# A nanobody interface with a phage ABA sandwich domain

The target was a phage protein containing an ABA sandwich domain, and the sequence used may represent only that domain. The site lay on its β-strands, with flanking loops and part of a helix. The binder was a 126-residue nanobody, numbered sequentially along the chain rather than by an antibody scheme.

Target sequence: MPEENKHDLAAVDRNLLIQAAHSARIDIEPCTCSDPKWPFRLAGKSGIRGHWNPLINDGDALRLAVVMGRMERLGVAIHIVEPFDGDTGPYTYVGAERFGEHTMYHHADPFGATRRAIVEAAAEIGRRS

Starting nanobody: EVQLLESGGGLVQAGDSLRLSCAASGRTRGINAMGWFRQAPGKEREFVAAINWRFGRTYYADSVKGRFTISRDNAKNTVYLQMNSLKPEDTAIYYCAAKLNLEGSFGVYEESYDYWGQGTQVTVSS

Computed backbone of the complex, before any changes:
């Protein structure tokens, strides 16, 4: 199939990032750069330091989690789990009362799974509003 | 496959309390979350409450927060919805739902849940 006919996974992730930023009250704007990894930047910042993508950047994900925790009366739960039961692979669970919750299997990328779980949980409250 | 059976619905007066139950049977070991939704006449089905099975975290719609409490009994594979201070606007068919896939969002959307009960009617008169 032509590359242009794939399901638009980039659009799904762009919407996810918008919802997460909205929920966390992070002011973002579209990035005009040519790098598809950076669809957004922080409003009022420029250059590489202004880029924002918690799905791919550890620092952006950690800052998102901290903002979620500061907004939550009961905090944010992040569980990185290595199950001993033999039935379940390793995973990250993220949950918060006002934000949503999300569980991601690690597979080959525990850091990426953890970033995505944080972003998905943050985006869930945006879907509620 | 999982079967869900709601019970405890009925007709009550405004201000009354009611407890709904949802018993899960079948392949219940895989349940990772359970929730309650409701559908009032002429409205879309809406989220009410949910509980994460593994971590016990609970979630509520703003319209019921402080009045409704979701809880579970692991030994009976049952979740409960304690509904206090009922109002006429709580009148609806209440549906139990279960999520078996560990991975993914435990959200307010119907798409998050794999199995659904038949519903139980709750009617709150003035």

All structures and effects came from comparing computed models of the complex, and none was measured.

In the starting model, CDR3 ran along the target strand from Glu101 to Tyr105 and reached the helix at Arg128. CDR2 lay against target Tyr91, Tyr93 and Glu101. Each mutant was made from, and compared with, the best design so far.

## The CDR2 and CDR3 footprint

Under Y59N in CDR2, with G104W and S105L in CDR3, the interface was predicted to become weaker. Binder Tyr59 had packed on target Glu101 and Arg128, while Gly104 had made a backbone hydrogen bond with target Thr103 and Ser105 a hydrogen bond to target His102. The mutant could not be placed reliably and was discarded. Bulky side chains may have crowded the strand, although the shortening of Tyr59 could equally have mattered.

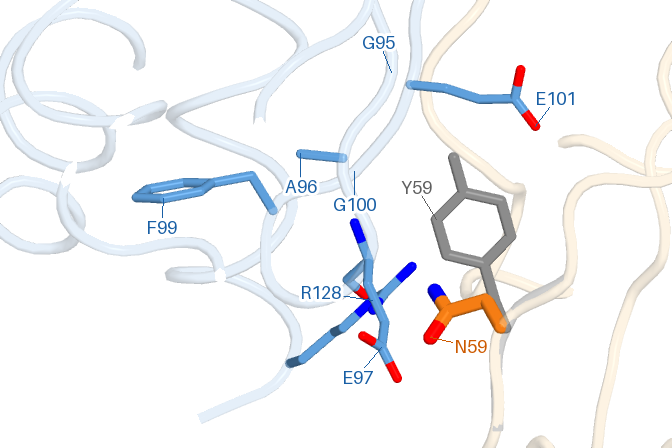
Y59N near target Glu101 and Arg128, with the mutant laid onto the earlier pose (old side chain gray, new orange, target residues blue). Dashes in these pictures mark polar contacts in a single prediction; only those that persist from model to model count as bonds in the text.

The combination of F55G in CDR2 and Y109F in CDR3 improved predicted engagement, and both were carried forward. Binder Phe55 had rested on target His79, Tyr91 and Tyr93, whereas glycine made no lasting contact. Tyr109 had hydrogen-bonded to the target backbone at Arg127 and Arg128; phenylalanine, lacking the hydroxyl, packed on target Phe99, Glu124 and Arg128.

The pose also shifted. Binder Arg54 gained a salt bridge with target Asp85, and Arg57 left target Gly95 to pack on and hydrogen-bond to Tyr93. The new seating may have outweighed the lost ring, but neither replacement was tested alone.

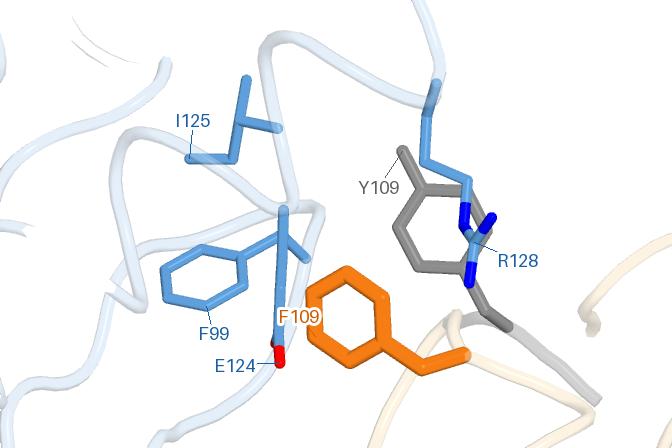
Y109F beside target Phe99, Glu124, Ile125 and Arg128, with the old binder laid onto the new pose.

By the model's reckoning, the CDR3 mutant E111D was a stronger binder, and it became the best design so far. Neither the glutamate nor the shorter aspartate touched the target steadily. Binder Arg57 gained packing on target Glu101, which suggests an indirect adjustment, but the contacts did not otherwise explain the gain.

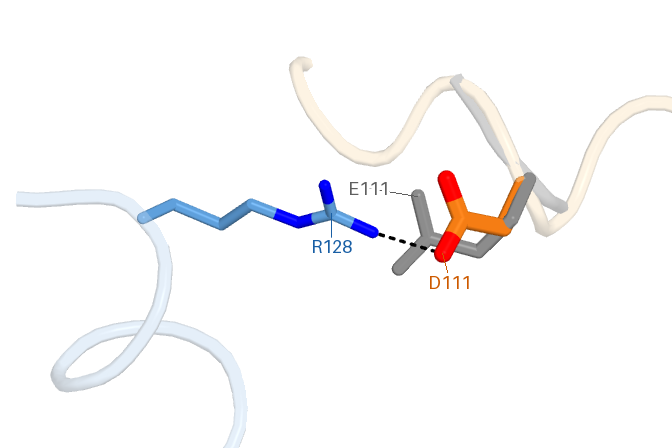
E111D shown with target Arg128.

## The target strand and its neighbouring loop

With G104R and F106M in CDR3, the binder's predicted hold was far looser, and the pair was dropped. Binder Gly104 and Phe106 had made backbone hydrogen bonds with target Thr103 and Glu101, respectively, and the Phe106 ring had packed on Glu101. No dependable pose remained. As with tryptophan earlier, a large side chain at binder position 104 may have obstructed backbone pairing, though the loss of the ring was another possible cause.

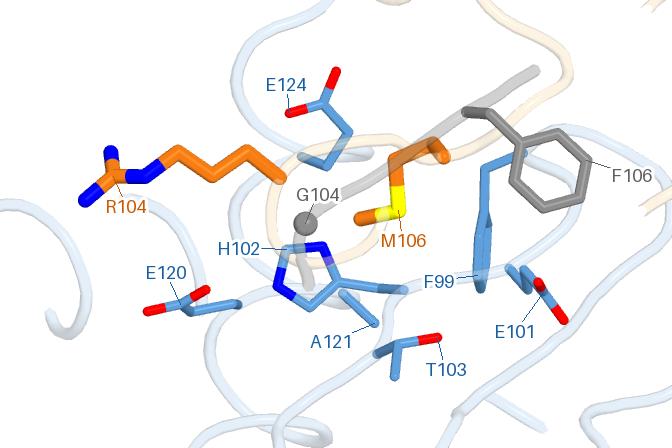
G104R and F106M beside target Glu101, His102, Thr103 and Glu124.

Under L102R and F109S, both in CDR3, the modelled interface became weaker, so neither was kept. Arginine preserved the packing of binder Leu102 on target Tyr91, Thr103 and Tyr105, and added a salt bridge with Asp87. Serine merely grazed target Glu124, where Phe109 had covered Phe99, Glu124, Ile125 and Arg128. In CDR2, Arg54 exchanged its hydrogen bond to target Thr88 for a salt bridge with Asp87, Asn52 gained a hydrogen bond to target Glu101, and Arg57 stopped packing there. The new polar contacts probably could not repay the lost aromatic packing, although the replacements were not separated.

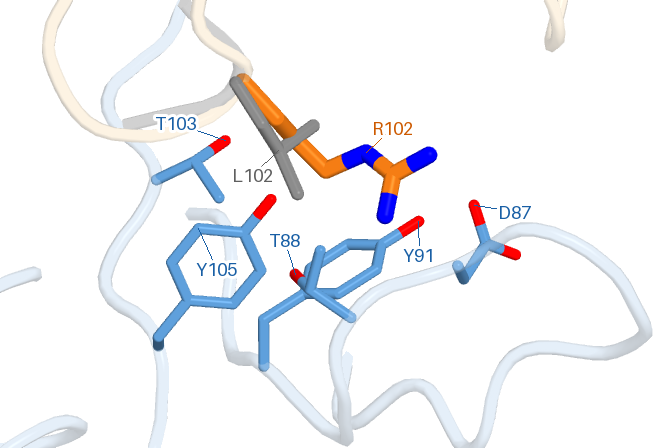
L102R among target Asp87, Tyr91, Thr103 and Tyr105.

Combining R54I in CDR2 with L102G and E103D in CDR3 greatly reduced predicted engagement. Binder Arg54 had bonded to target Asp85 and Thr88, and Leu102 had supplied nonpolar packing on the strands. Binder Glu103 had packed on target Met104 and Tyr105 and hydrogen-bonded to the Tyr105 backbone. The mutant had no convincing pose and was set aside. Charge, bulk and reach were removed together, so no single cause could be assigned.

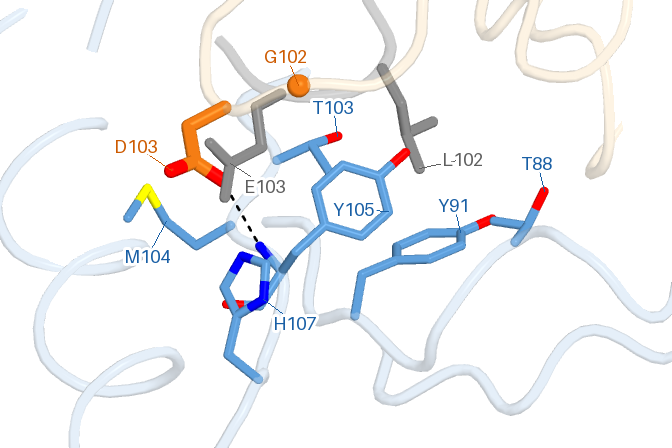
L102G and E103D near target Tyr91, Thr103, Met104 and Tyr105.

## Around target Phe99 and Glu101

The model judged the mutant carrying G30S in CDR1 and S112F in CDR3 about as good a binder as the best design so far, which therefore stood. Binder position 30 had no steady contact in either form. Ser112 had none either, but phenylalanine reached target Phe99, Glu124 and Arg128. Meanwhile, binder Val108 lost its packing on Arg128, Phe109 lost Glu124, and framework Lys65 approached the like-charged target Arg73. The new ring seemed largely to take over surface from its neighbours.

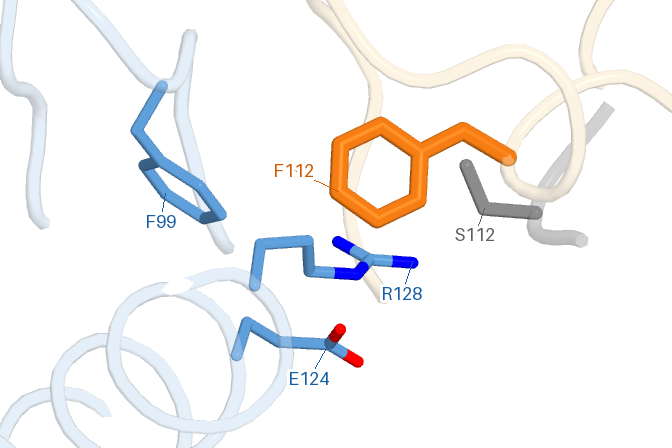
S112F with target Phe99, Glu124 and Arg128.

The next changes were R57F in CDR2 and G107F and D111E in CDR3, which left the predicted hold far looser. Binder Arg57 had packed on target Tyr93 and Glu101, hydrogen-bonding to the former and forming a salt bridge with the latter; phenylalanine could form neither bond. Gly107 had only brushed target Phe99 and Gly100, and D111E reversed an earlier gain at a position without steady contact. No reliable pose emerged, perhaps through lost bonds or crowding, and the mutant was rejected.

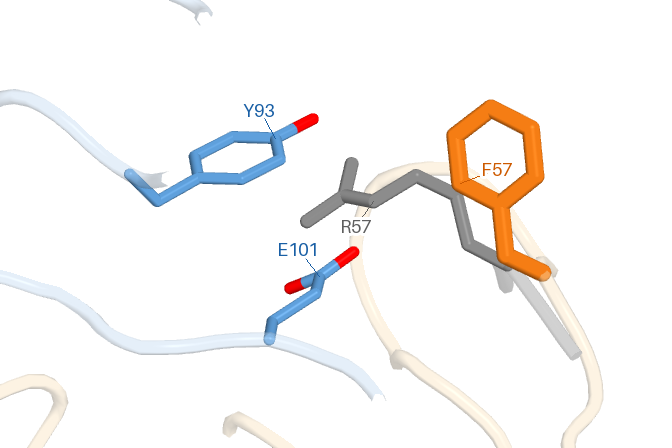
R57F beside target Tyr93 and Glu101.

Under Y59T in CDR2, with G107E and F109P in CDR3, the interface was predicted to become much weaker. Binder Tyr59 had packed on target Gly100 and Glu101 and hydrogen-bonded to Glu101, while Phe109 had lain against Phe99 and the helix. The mutant lost both rings and introduced a charge at Gly107, close to the target strand. Any of these might explain why it found no clear pose, and none was retained.

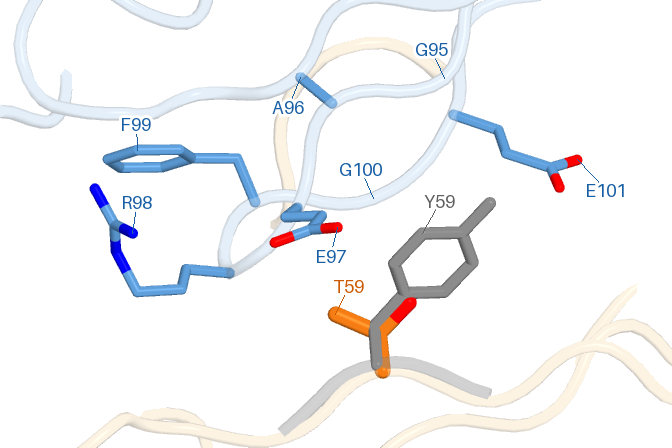
Y59T near target Gly100 and Glu101, with the mutant laid onto the earlier pose.

Bringing back G30S and S112F together with N52S in CDR2 improved predicted engagement, and all three were carried forward. Binder Ser30 again made no steady contact, and Phe112 packed on target Phe99, Glu124 and Arg128, with the same losses at its neighbours and the same approach of Lys65 to target Arg73. This time binder Val108 gained packing on target Arg98. Because the other two replacements had been neutral as a pair, N52S appeared to make the difference in this background. Asparagine and serine both only skimmed target Glu101, so the contacts left the mechanism unclear.

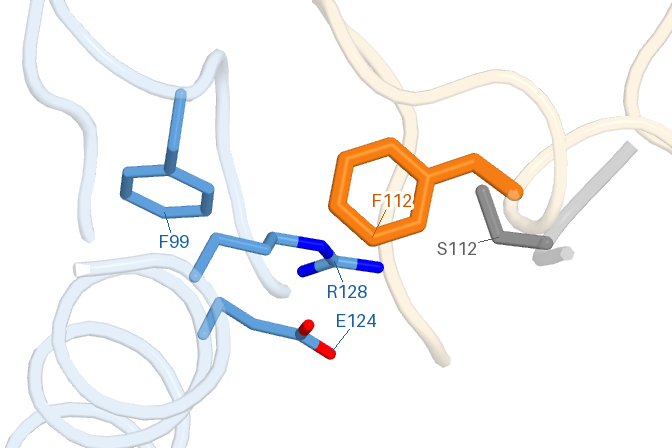
S112F against target Phe99, Glu124 and Arg128.

## The strand and helix faces

In the model, the CDR3 mutant S105D was a far weaker binder, and it was not kept. Binder Ser105 had hydrogen-bonded to target His102 and Glu124, linking strand and helix. Aspartate alone was enough to leave the pose undetermined. Charge repulsion from Glu124 was plausible, and a need for a small, neutral hydroxyl would also fit the earlier leucine result.

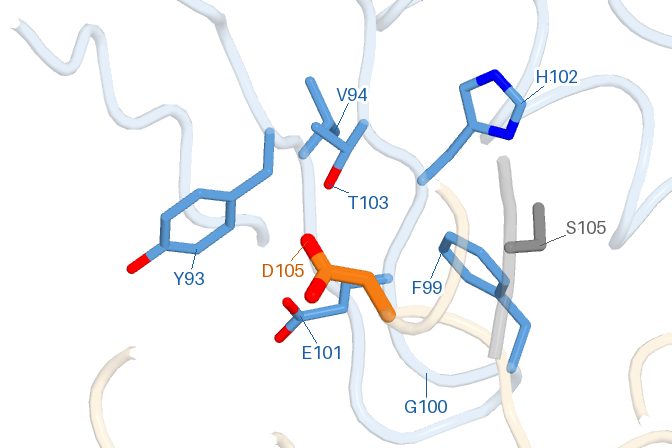
S105D near target Glu101, His102 and Thr103, with the mutant laid onto the earlier pose.

With R57F in CDR2 and S105R and F112W in CDR3, the computed hold was far looser, and the mutant was discarded. It gave up the polar bonds of binder Arg57 to target Tyr93 and Glu101, replaced the Ser105 hydroxyl and enlarged the ring lying on target Phe99. No credible pose was found. Although the causes were confounded, a positive charge at binder position 105 fared no better in this company than a negative one had alone.

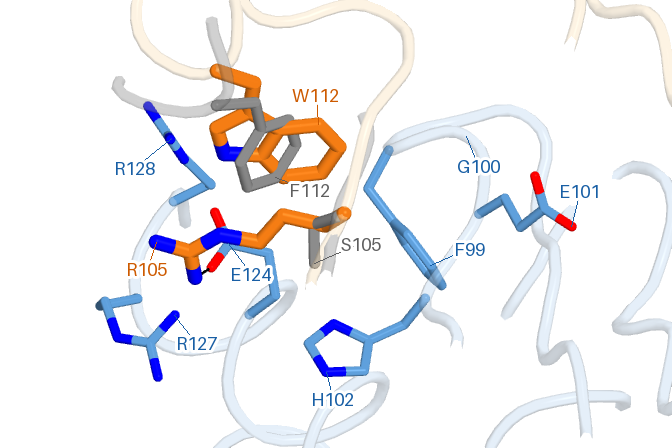
S105R and F112W near target Phe99, His102, Glu124 and Arg128.

Under E103R in CDR3, the predicted interface became weaker, and glutamate was retained. Arginine still packed on target Met104 and formed a salt bridge with target Glu120, but it lost both the packing and the backbone hydrogen bond at Tyr105. Binder framework residues Asp62 and Lys65 also lost contact with target Arg73, including the Asp62 salt bridge. A carboxylate can accept a hydrogen bond from a backbone amide whereas arginine cannot, and that anchor was probably worth more than the new ion pair.

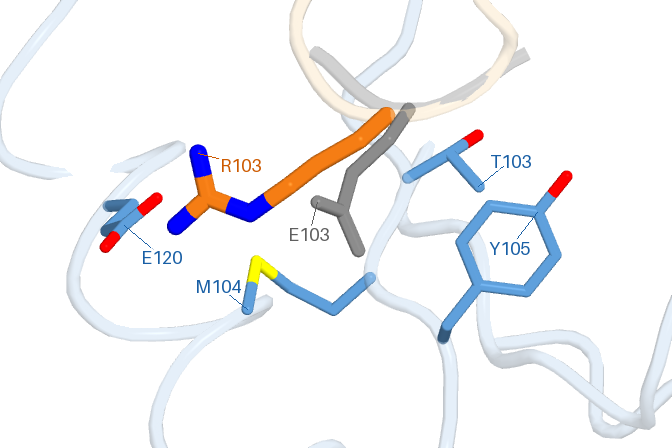
E103R with target Met104, Tyr105 and Glu120.

The CDR3 replacement F112Y reduced predicted engagement and was not adopted. Tyrosine hydrogen-bonded to and packed on target Glu124 but no longer lay on Phe99 or Arg128. Satisfying the hydroxyl may have drawn the ring away from its broader packing.

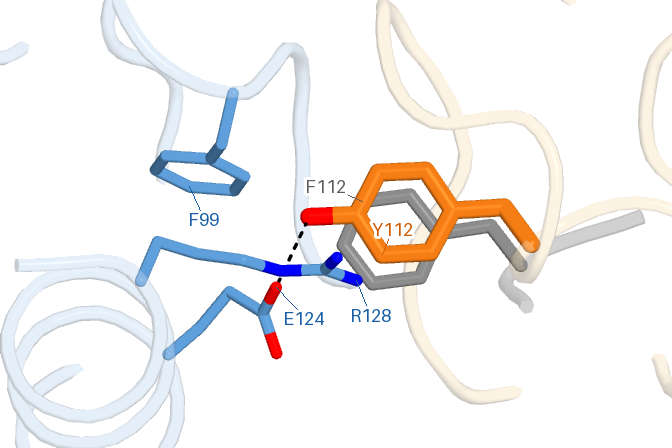
F112Y beside target Phe99, Glu124 and Arg128.

By the model's estimate, the mutant combining R57H in CDR2 with L102S and F106S in CDR3 was a far weaker binder, and it was dropped. Binder His57 kept the contacts with target Tyr93 but lost Glu101. Ser102 touched only target Tyr105, giving up Tyr91 and Thr103. Ser106 preserved the backbone bond with target Glu101 but exchanged ring packing for a further hydrogen bond. Shorter polar side chains apparently could not replace the lost packing and salt bridge, though their individual shares were unknown.

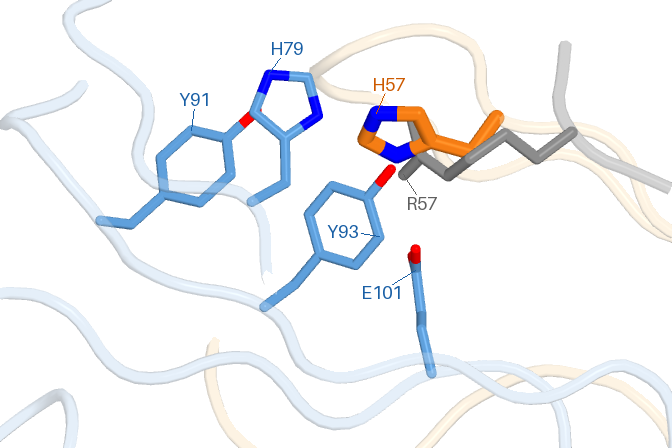
R57H near target His79, Tyr91, Tyr93 and Glu101.

## The interface as a whole

The best design overall carried G30S, N52S, F55G, Y109F, E111D and S112F. It was predicted to bind far better than the starting nanobody, although its modelled interface was only moderately confident.

Final nanobody: EVQLLESGGGLVQAGDSLRLSCAASGRTRSINAMGWFRQAPGKEREFVAAISWRGGRTYYADSVKGRFTISRDNAKNTVYLQMNSLKPEDTAIYYCAAKLNLEGSFGVFEDFYDYWGQGTQVTVSS

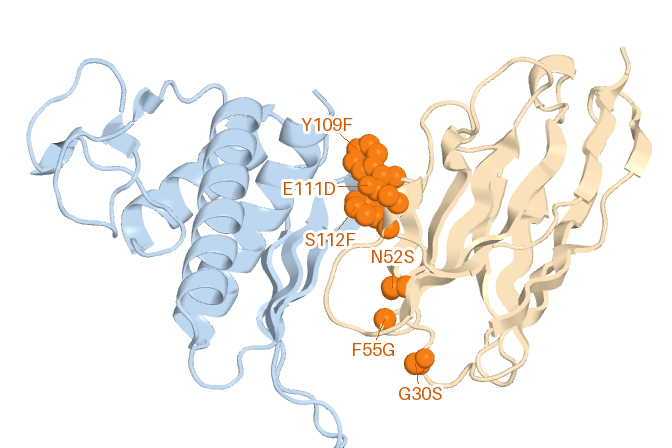
The final complex, with the target pale blue, the binder pale orange and side chains differing from the start as orange spheres.

The predictions favored a CDR3 whose backbone paired with the target strand through binder Gly104, Phe106 and Val108. A small, neutral Ser105 bridged target His102 and Glu124, Leu102 supplied nonpolar bulk against target Tyr91 and Tyr105, and Glu103 bonded to the Tyr105 backbone. Target Phe99 and the helix suited phenylalanines at binder positions 109 and 112, with Asp111 pairing with target Arg128 in the final model. In CDR2, the favored arrangement set Arg54 against target Asp85, Arg57 against Tyr93 and Glu101, and Tyr59 against Glu101, with small residues at 52 and 55.

Single replacements argued against aspartate at binder position 105, arginine at 103 and tyrosine at 112. Less directly, combined replacements argued against enlarging Gly104 or Gly107, removing the charge of Arg57, or shrinking the packing residues at 59, 102, 106 and 109. Throughout, an added hydrogen bond or salt bridge tended not to compensate for lost packing in these predictions.